Target, a STAS domain-containing protein from Desulfobacteraceae: MEIIQENTKGVEIFSVKGSLDSNTSTEFETRIYAALESGQRKLILNLEDLEYISSAGIRVMLKTTKDLKRMEGTVVLCALQDYVKEVFDIAGFDGYLNIEKSLEEAMVKI

Starting binder, a 113-residue nanobody: QVQLVESGGGLVQPGRSLRLSCAASGYDISDSVMAWYRQAPGKQRELVASILMEDLITYADSVKGRFTISRDNGKNTVYLQMNSLKPEDTAVYYCNVPGRGYWGQGTQVTVSS

This is the structural model for those sequences.
């Protein structure tokens, strides 16, 4: 798993490559919450290169979404590959998560 | 080599119960979304239930309140408890790992008087 983190116009963008599973989700969560502790409240998770996500990875995304909502912030997910989208669709999370087709659309929405 | 093997199907009368099992080998289900699908003759395969974790479970409306999905990570096995079975539940039931394309061969459930 590789994470590239950048800030553009006050938005913290996490670009994740590879797999989010029980072995990798802790590092992902740690980086997100460090950004929240530094005061970031607008996050984009760019999942264009994310090939797989497990229950542990989804749990981090749900927790992040709930916590940012409490902080009056937001997180937007974008560019899901078909396999990852299938997992989300079957698990019924599209009503809980803000998902856009591309990074450009996520930047507009956020 | 990943294998999913369903078992526990059979012929039962309406109102009775069956418990399906899906034993996985070559794949650790503990950190995976797992699902049950079914396919009745002449119909498309449909999602019956999915489990992400103990408190994140989805059911088709037609089985809600009657069916229960669960898993035992120690046995690498997913279960479908089917209560109050109806003739409309007659189908081949398949175990699946969403997002991975792994499917079992299926187990037949027939509900008939």
């Amino acid at each position: 798993m590789e994470i590239i983190q950048e800030n553009t116009k006050g938005v913290e963008i996490f670009s994740v490559k590879g797999s989010l599973d029980s072995n990798t989700s802790t590092e992902f969560e740690t980086r997100i919450y460090a950004a929240l502790e530094s005061g970031q409240r607008k996050l984009i998770l760019n999942l264009e290169d994310l090939e797989y996500i497990s229950s542990a990875g989804i749990r981090v995304m749900l927790k992040t979404t709930k916590d940012l909502k409490r902080m009056e912030g937001t997180v937007v997910l974008c560019a899901l590959q078909d396999y990852v989208k299938e997992v989300f669709d079957i698990a019924g999370f599209d009503g809980y998560l803000n998902i856009e087709k591309s990074l450009e659309e996520a930047m507009v929405k956020i | 080599q990943v294998q999913l093997v369903e078992s526990g199907g059979g012929l039962v009368q309406p109102g009775r119960s069956l418990r399906l099992s899906c034993a996985a080998s070559g794949y650790d289900i503990s950190d995976s979304v797992m699902a049950w699908y079914r396919q009745a003759p002449g119909k498309q395969r449909e999602l019956v239930a999915s489990i992400l974790m103990e408190d994140l479970i989805t059911y088709a409306d037609s089985v809600k309140g009657r069916f229960t999905i669960s898993r035992d990570n120690g046995k690498n096995t997913v279960y479908l408890q089917m209560n109050s079975l109806k003739p409309e539940d007659t189908a081949v039931y398949y175990c699946n790992v969403p997002g991975r394309g792994y499917w079992g061969q299926g187990t037949q459930v027939t509900v008939s008087s």

The site combined target loop residues, including S22, Y52 and S54, with helical ones, including S55, I58, R59, V87 and I90. The nanobody's CDR1 lay along the serines, its CDR2 reached I58 and R59, and its CDR3 met Y52 and I90. Numbering runs sequentially along each chain rather than by an antibody scheme, and below, residues belong to the binder unless marked as the target's.

All structures and binding changes were computed, and none was measured in the lab. Each design was built on, and compared with, the best one so far, called the baseline.

## Design 1: L52N and L56D

In CDR2, L52 rested against target I58 and F93, with a backbone hydrogen bond to target S55, while L56 grazed target L62 and F93. The L52N/L56D variant was predicted to lose affinity. It could not be placed reliably on the target. Polar side chains probably suited this greasy patch poorly, though neither swap could be blamed individually.

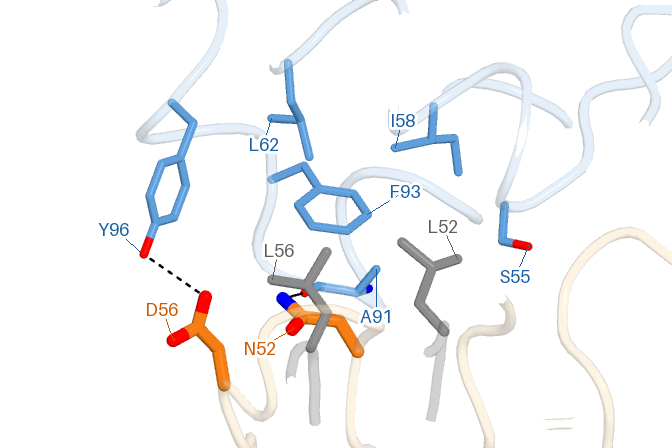
L52N and L56D near target I58, L62 and F93, with old side chains in gray, new ones in orange and target residues in blue. Dashes in these pictures mark polar contacts in a single prediction; the text follows the consensus of the predictions, so the two can differ.

## Design 2: Y27S

Y27, in CDR1, only brushed target Y52. Compared with the baseline, Y27S was predicted to preserve affinity. Serine made no lasting contact, suggesting that the ring had contributed little here. The starting binder remained the baseline.

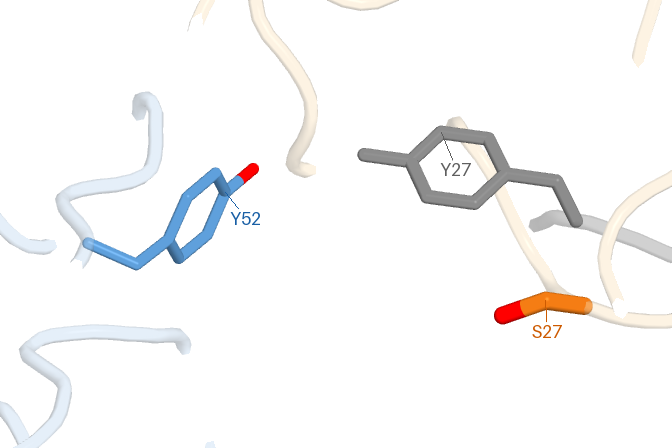
Y27S beside target Y52.

## Design 3: R100M

R100, in CDR3, lay against target Y52. The R100M complex was modelled as less tightly bound than the baseline, and its arrangement was uncertain. Methionine is long and flexible, but lacks the flat, charged tip with which arginine can engage an aromatic ring, and that may have mattered.

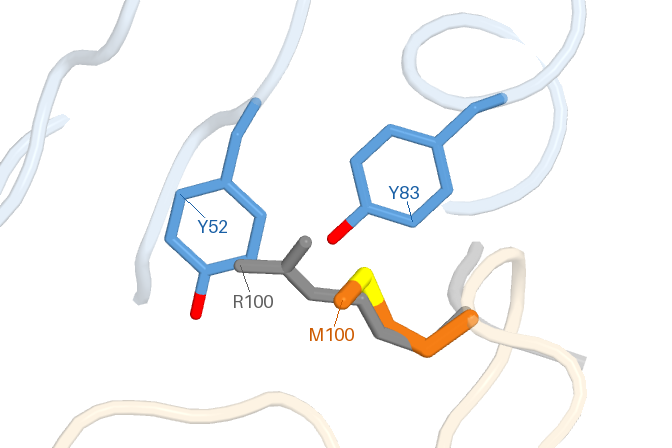
R100M with target Y52 and Y83.

## Design 4: L56F

L56 sat at the edge of contact with target L62 and F93. With L56F, the modelled complex seemed just as tightly bound. The ring settled against target L62, F93 and Y96, but L52 lost its backbone hydrogen bond to target S55. Gain and loss may have cancelled, and the swap was not kept.

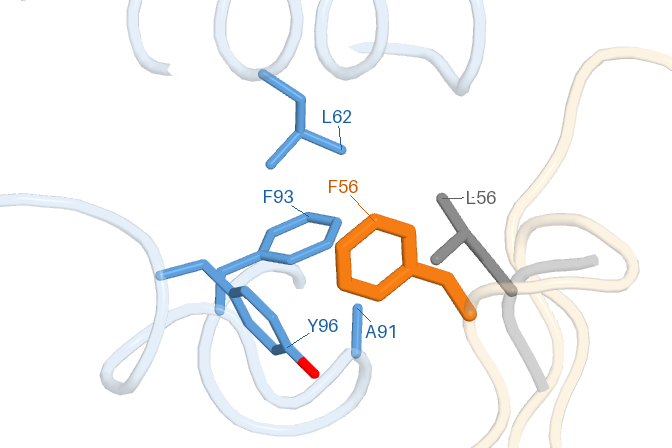
L56F among target L62, F93 and Y96.

## Design 5: G99Y

G99, in CDR3, skimmed target Y83, E86 and V87. The G99Y variant lost affinity in the prediction. No dependable binding geometry emerged. Glycine needs little room and permits unusual backbone angles, so tyrosine may have crowded the target or strained the loop.

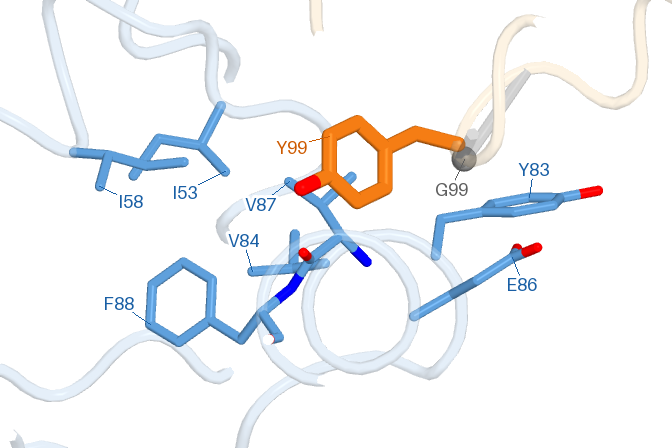
G99Y laid onto the earlier design's pose, near target Y83, E86 and V87.

## Design 6: S32A and L52V

S32, in CDR1, lightly touched target Y52 and S55. L52 leaned on target I58 and F93 and bonded through its backbone to target S55. Together, S32A and L52V were predicted to enhance affinity greatly.

A32 gained a backbone hydrogen bond to target S55. V52 kept its own and fitted against target S55, I58 and A91, giving up target F93, while D31 no longer pressed against target S54. The smaller side chains may have let both loops sit more snugly around target S55, though their separate effects were unknown. This design became the baseline.

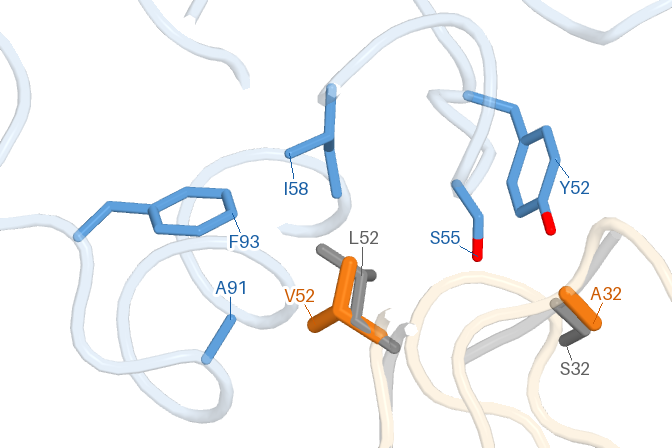
S32A and L52V with target Y52, S55, I58, A91 and F93.

## Design 7: M53S

M53, in CDR2, lay along target R59. The M53S complex was expected to hold together as tightly as the baseline. Serine hardly reached that arginine, but L56 gained contact with target L62. The methionine contact seemed dispensable or easily offset, and the baseline stayed unchanged.

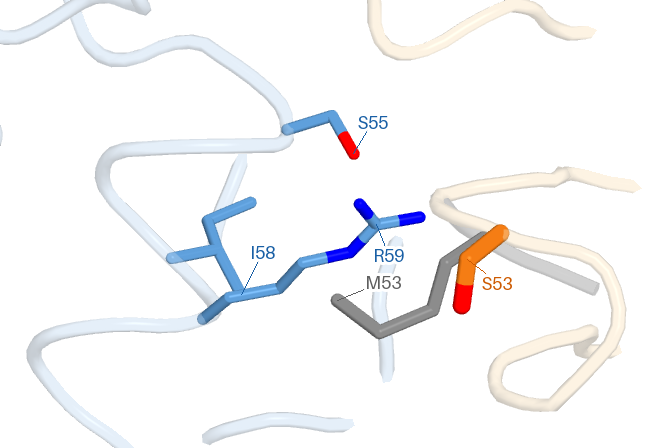
M53S near target S55, I58 and R59.

## Design 8: S50L and L56D

S50, in CDR2, hydrogen-bonded to the backbone of target I90, and L56 now rested on target F93. With S50L and L56D, the computed complex seemed more loosely bound.

L50 met target I90 and A91 but could not make the hydrogen bond, and D56 put a charge against target F93. V52 slipped off target A91 and lost its packing against target S55, while P98 left target I90. The missing bond, the added bulk or the poorly placed charge could each have been responsible.

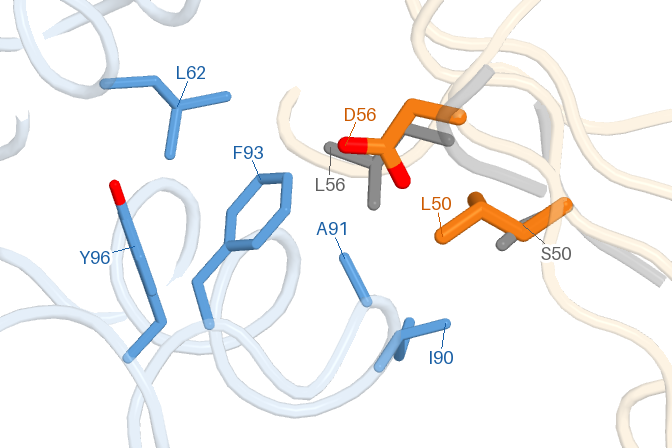
S50L and L56D with target L62, I90, A91 and F93.

## Design 9: A32Y and G99W

A32 made a backbone hydrogen bond to target S55, and G99 lay just within reach of target Y52, Y83, E86 and V87. The A32Y/G99W variant was predicted to lose a great deal of affinity. Its position on the target was unresolved. Large rings had replaced very small residues close to the target surface, and either or both may have obstructed the approach.

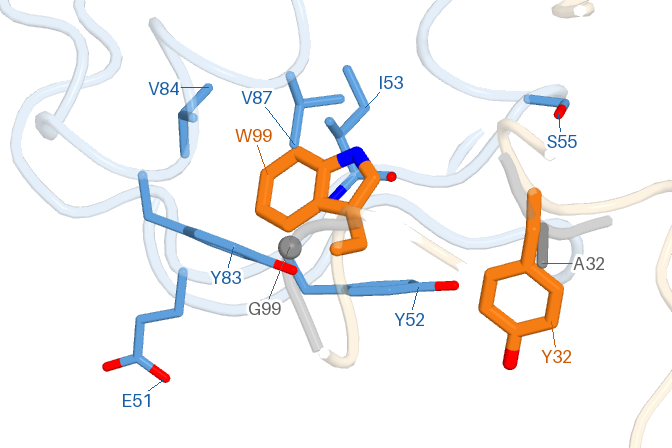
A32Y and G99W near target Y52, S55, Y83 and V87.

## Design 10: R100N

R100 still leaned on target Y52. Relative to the baseline, R100N was predicted to reduce affinity. Asparagine formed no persistent contact and was probably too short to reach the ring. Length was unlikely to be the whole requirement, however, since methionine had also fallen short.

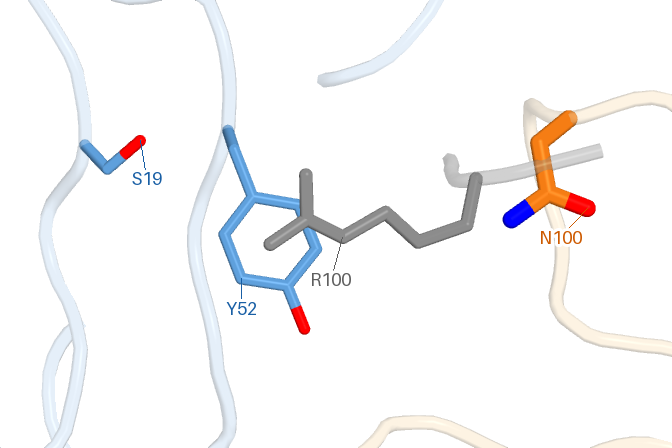
R100N with target S19 and Y52.

## Design 11: G99R

G99 made only glancing contact with target Y52, Y83, E86 and V87. The G99R complex was computed to be far less tightly bound than the baseline. R99 reached target Y52 and Y83, but R100 lost its hold on target Y52. The new side chain apparently displaced its neighbor, adding to the signs that position 99 had little room.

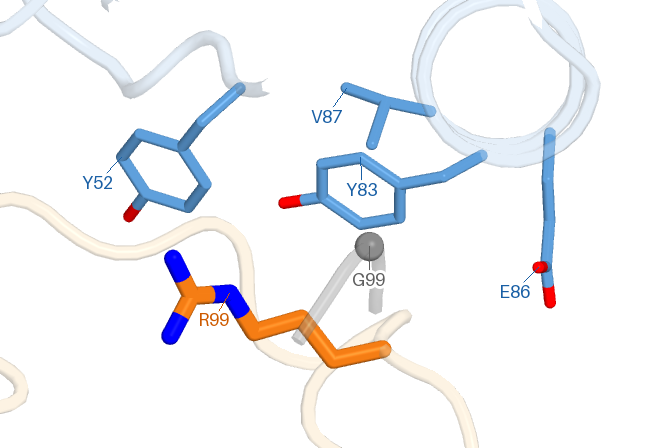
G99R among target Y52, Y83, E86 and V87.

## Design 12: Y27V and R100Y

Both old residues engaged target Y52, Y27 now through a hydrogen bond and R100 by lying against it. With Y27V and R100Y, the predicted complex seemed just as tightly bound. V27 had no stable partner, while Y100 maintained contact with the target ring. The bond from Y27 seemed inessential in this combination, but neither swap was carried forward.

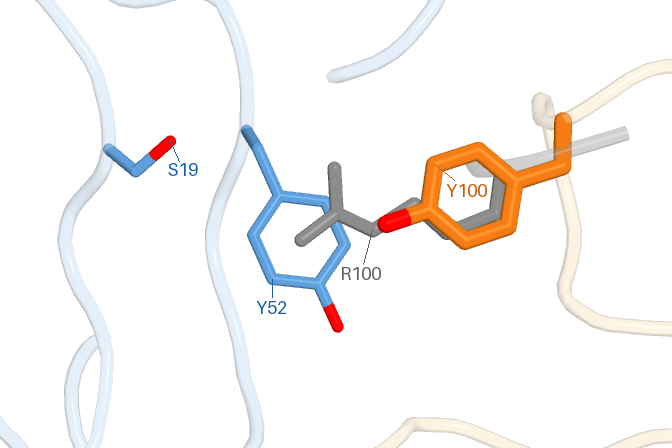
R100Y with target S19 and Y52.

## Design 13: V52L and M53W

V52 nestled against target S55, I58 and A91, and M53 against target R59. The V52L/M53W variant lost predicted affinity. L52 kept the backbone bond to target S55 and regained target F93, but no longer pressed against the serine. W53 spread over target S55, R59 and L62. Broader contact did not help, perhaps because the added bulk spoiled the fit of CDR2, though the two swaps were not separated.

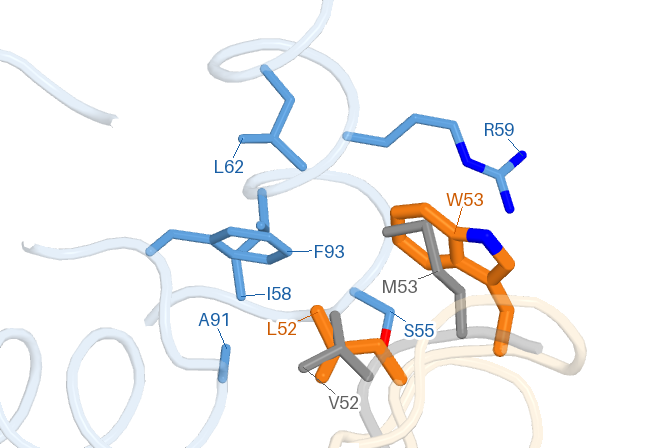
V52L and M53W with target S55, I58, R59, L62 and F93.

## Design 14: R100Y

The arginine resting on target Y52 was again swapped for tyrosine, this time with Y27 in place. R100Y alone was predicted to reduce affinity. Y100 still met target Y52, and P98 gained contact with target V87. These contacts explained neither the loss nor why the same swap had been tolerated alongside Y27V.

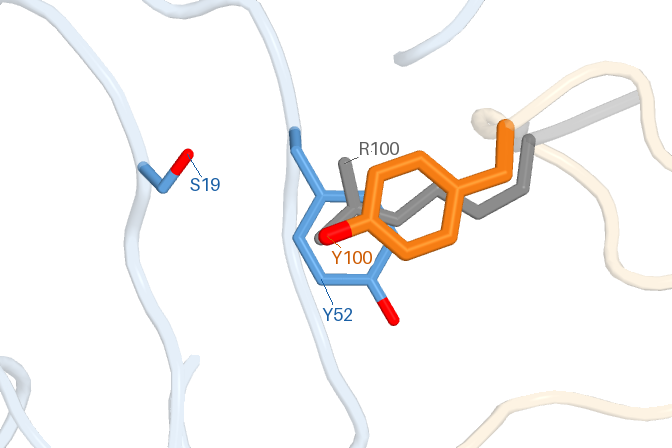
R100Y beside target Y52, with target S19 also drawn.

## Design 15: D31H

D31, in CDR1, hydrogen-bonded to target S22 and S54 and to the backbones of target S22 and A56. Its own backbone paired with that of target S55. The D31H complex was modelled as much less tightly bound than the baseline.

H31 bonded only to target S55, through its backbone, and both A32 and V52 lost their bonds to that serine. A compact carboxylate is well suited to accepting hydrogen bonds from clustered hydroxyls and backbone amides. Histidine evidently could not reproduce that arrangement, and the disturbance spread to CDR2.

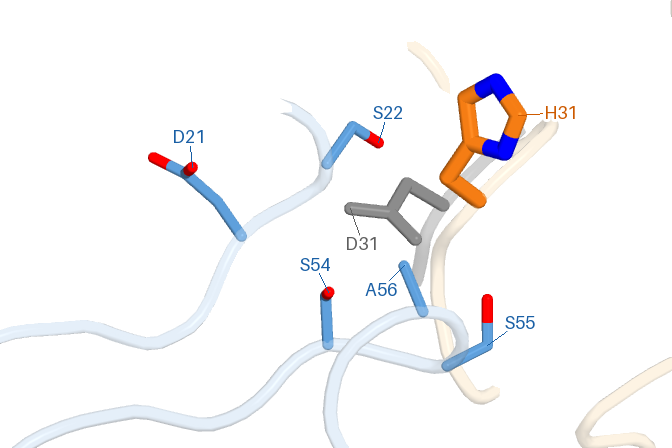
D31H among target D21, S22, S54, S55 and A56.

## Design 16: P98A

P98, in CDR3, sat against target I90. With P98A, the modelled complex seemed more tightly bound. Alanine only grazed target Y52, V87 and I90, so direct contacts did not account for the gain. Removing proline's backbone constraint may have let the loop settle more comfortably. P98A joined S32A and L52V in the baseline.

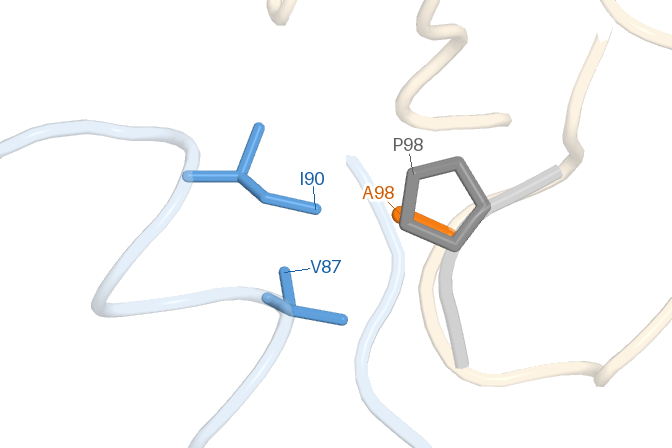
P98A beside target V87 and I90.

## Design 17: Y27T and A32Y

Y27 hydrogen-bonded to target Y52, and the backbone of A32 to target S55. The Y27T/A32Y variant was predicted to lose affinity sharply.

T27 made no steady contact, and Y32 met target Y52 in place of the bond to target S55. D31 gained a backbone bond to target Y52 but lost its bonds to target S54 and the backbone of target S22, along with its packing there. Since other designs had tolerated losing Y27, the likelier cause was the bulky Y32 dislodging D31, although that swap was never tested alone.

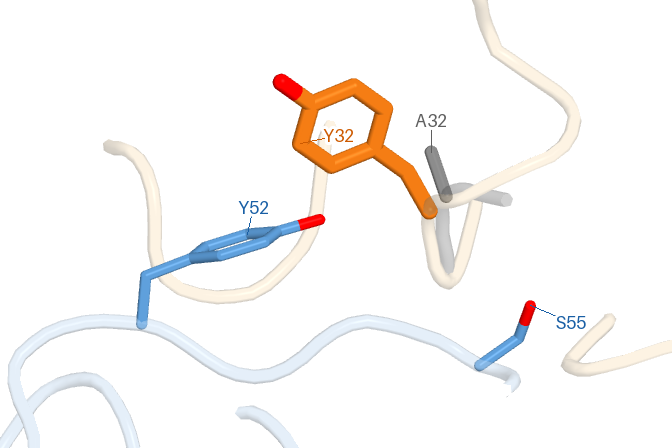
A32Y with target Y52 and S55.

## Design 18: N96Y

N96, at the base of CDR3, had no consistent contact with the target. Compared with the baseline, N96Y was predicted to enhance affinity.

Y96 lay against target E86 and I90 and hydrogen-bonded to the glutamate, which also gained a bond from the backbone of G99. Tyrosine probably suited this mixed surface because its ring could cover nonpolar atoms while its hydroxyl reached the carboxylate. The swap was added to the baseline.

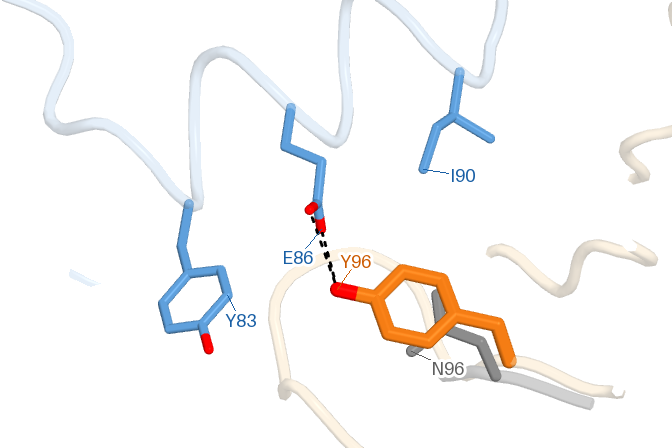
N96Y with target Y83, E86 and I90.

## Design 19: Y96G and G101W

Y96 bonded to target E86 and bridged it to target I90, while G101, in CDR3, just brushed target Y83. The Y96G/G101W complex was expected to be far less tightly bound than the baseline. Neither new residue held a contact, and G99 lost its bond to target E86. Removing the tyrosine was a plausible cause, though the tryptophan may have done harm too.

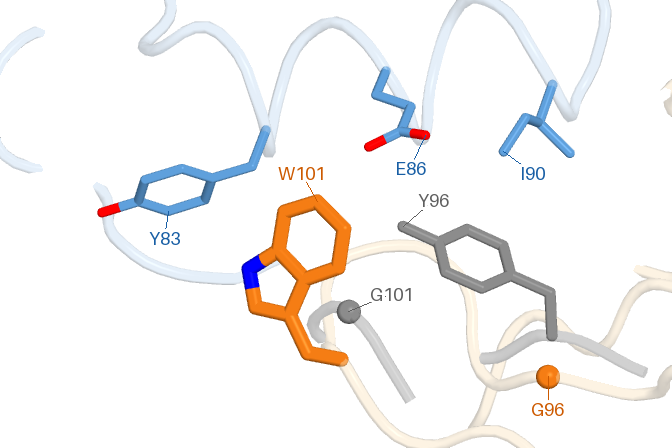
Y96G and G101W near target Y83, E86 and I90.

## What the predictions favored

Design 18 was the best overall, carrying S32A, L52V, N96Y and P98A. Its interface was modelled with confidence, and its predicted binding was far stronger than that of the starting binder.

Final sequence: QVQLVESGGGLVQPGRSLRLSCAASGYDISDAVMAWYRQAPGKQRELVASIVMEDLITYADSVKGRFTISRDNGKNTVYLQMNSLKPEDTAVYYCYVAGRGYWGQGTQVTVSS

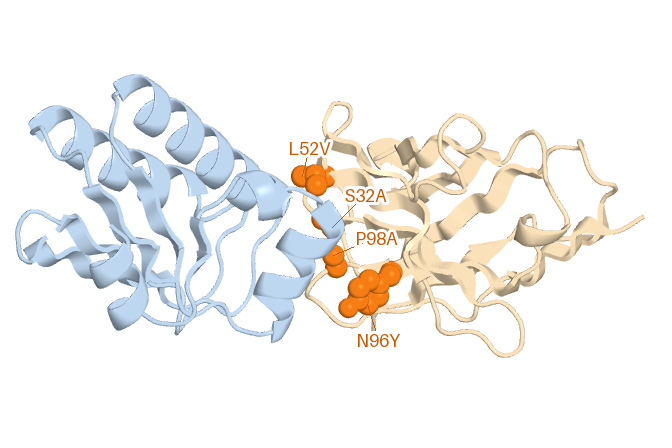
The whole final complex, with the target in pale blue, the binder in pale orange and side chains that differ from the start as orange spheres.

Around target S22 and S54 to A56, the predictions favored a close hydrogen-bond network. It called for aspartate at binder position 31, with compact residues, A32 and V52, presenting their backbones to target S55.

Around target E86, V87 and I90, they favored nonpolar contact combined with well-placed hydrogen bonds. V33, L47 and A98 covered the hydrophobic residues, S50 bonded to the backbone of target I90, and Y96 and the backbone of G99 engaged target E86. Against target Y52, arginine at position 100 did better than every single swap tried, while positions 27 and 53 appeared more forgiving.

The predictions argued against histidine at 31 and large side chains at 99. Less certainly, because the swaps came in pairs, they also disfavored bulk at 32, 50 and 52 and aspartate at 56, beside target F93. Extra bulk was rewarded only at position 96, where it reached unused target surface and left the existing network intact.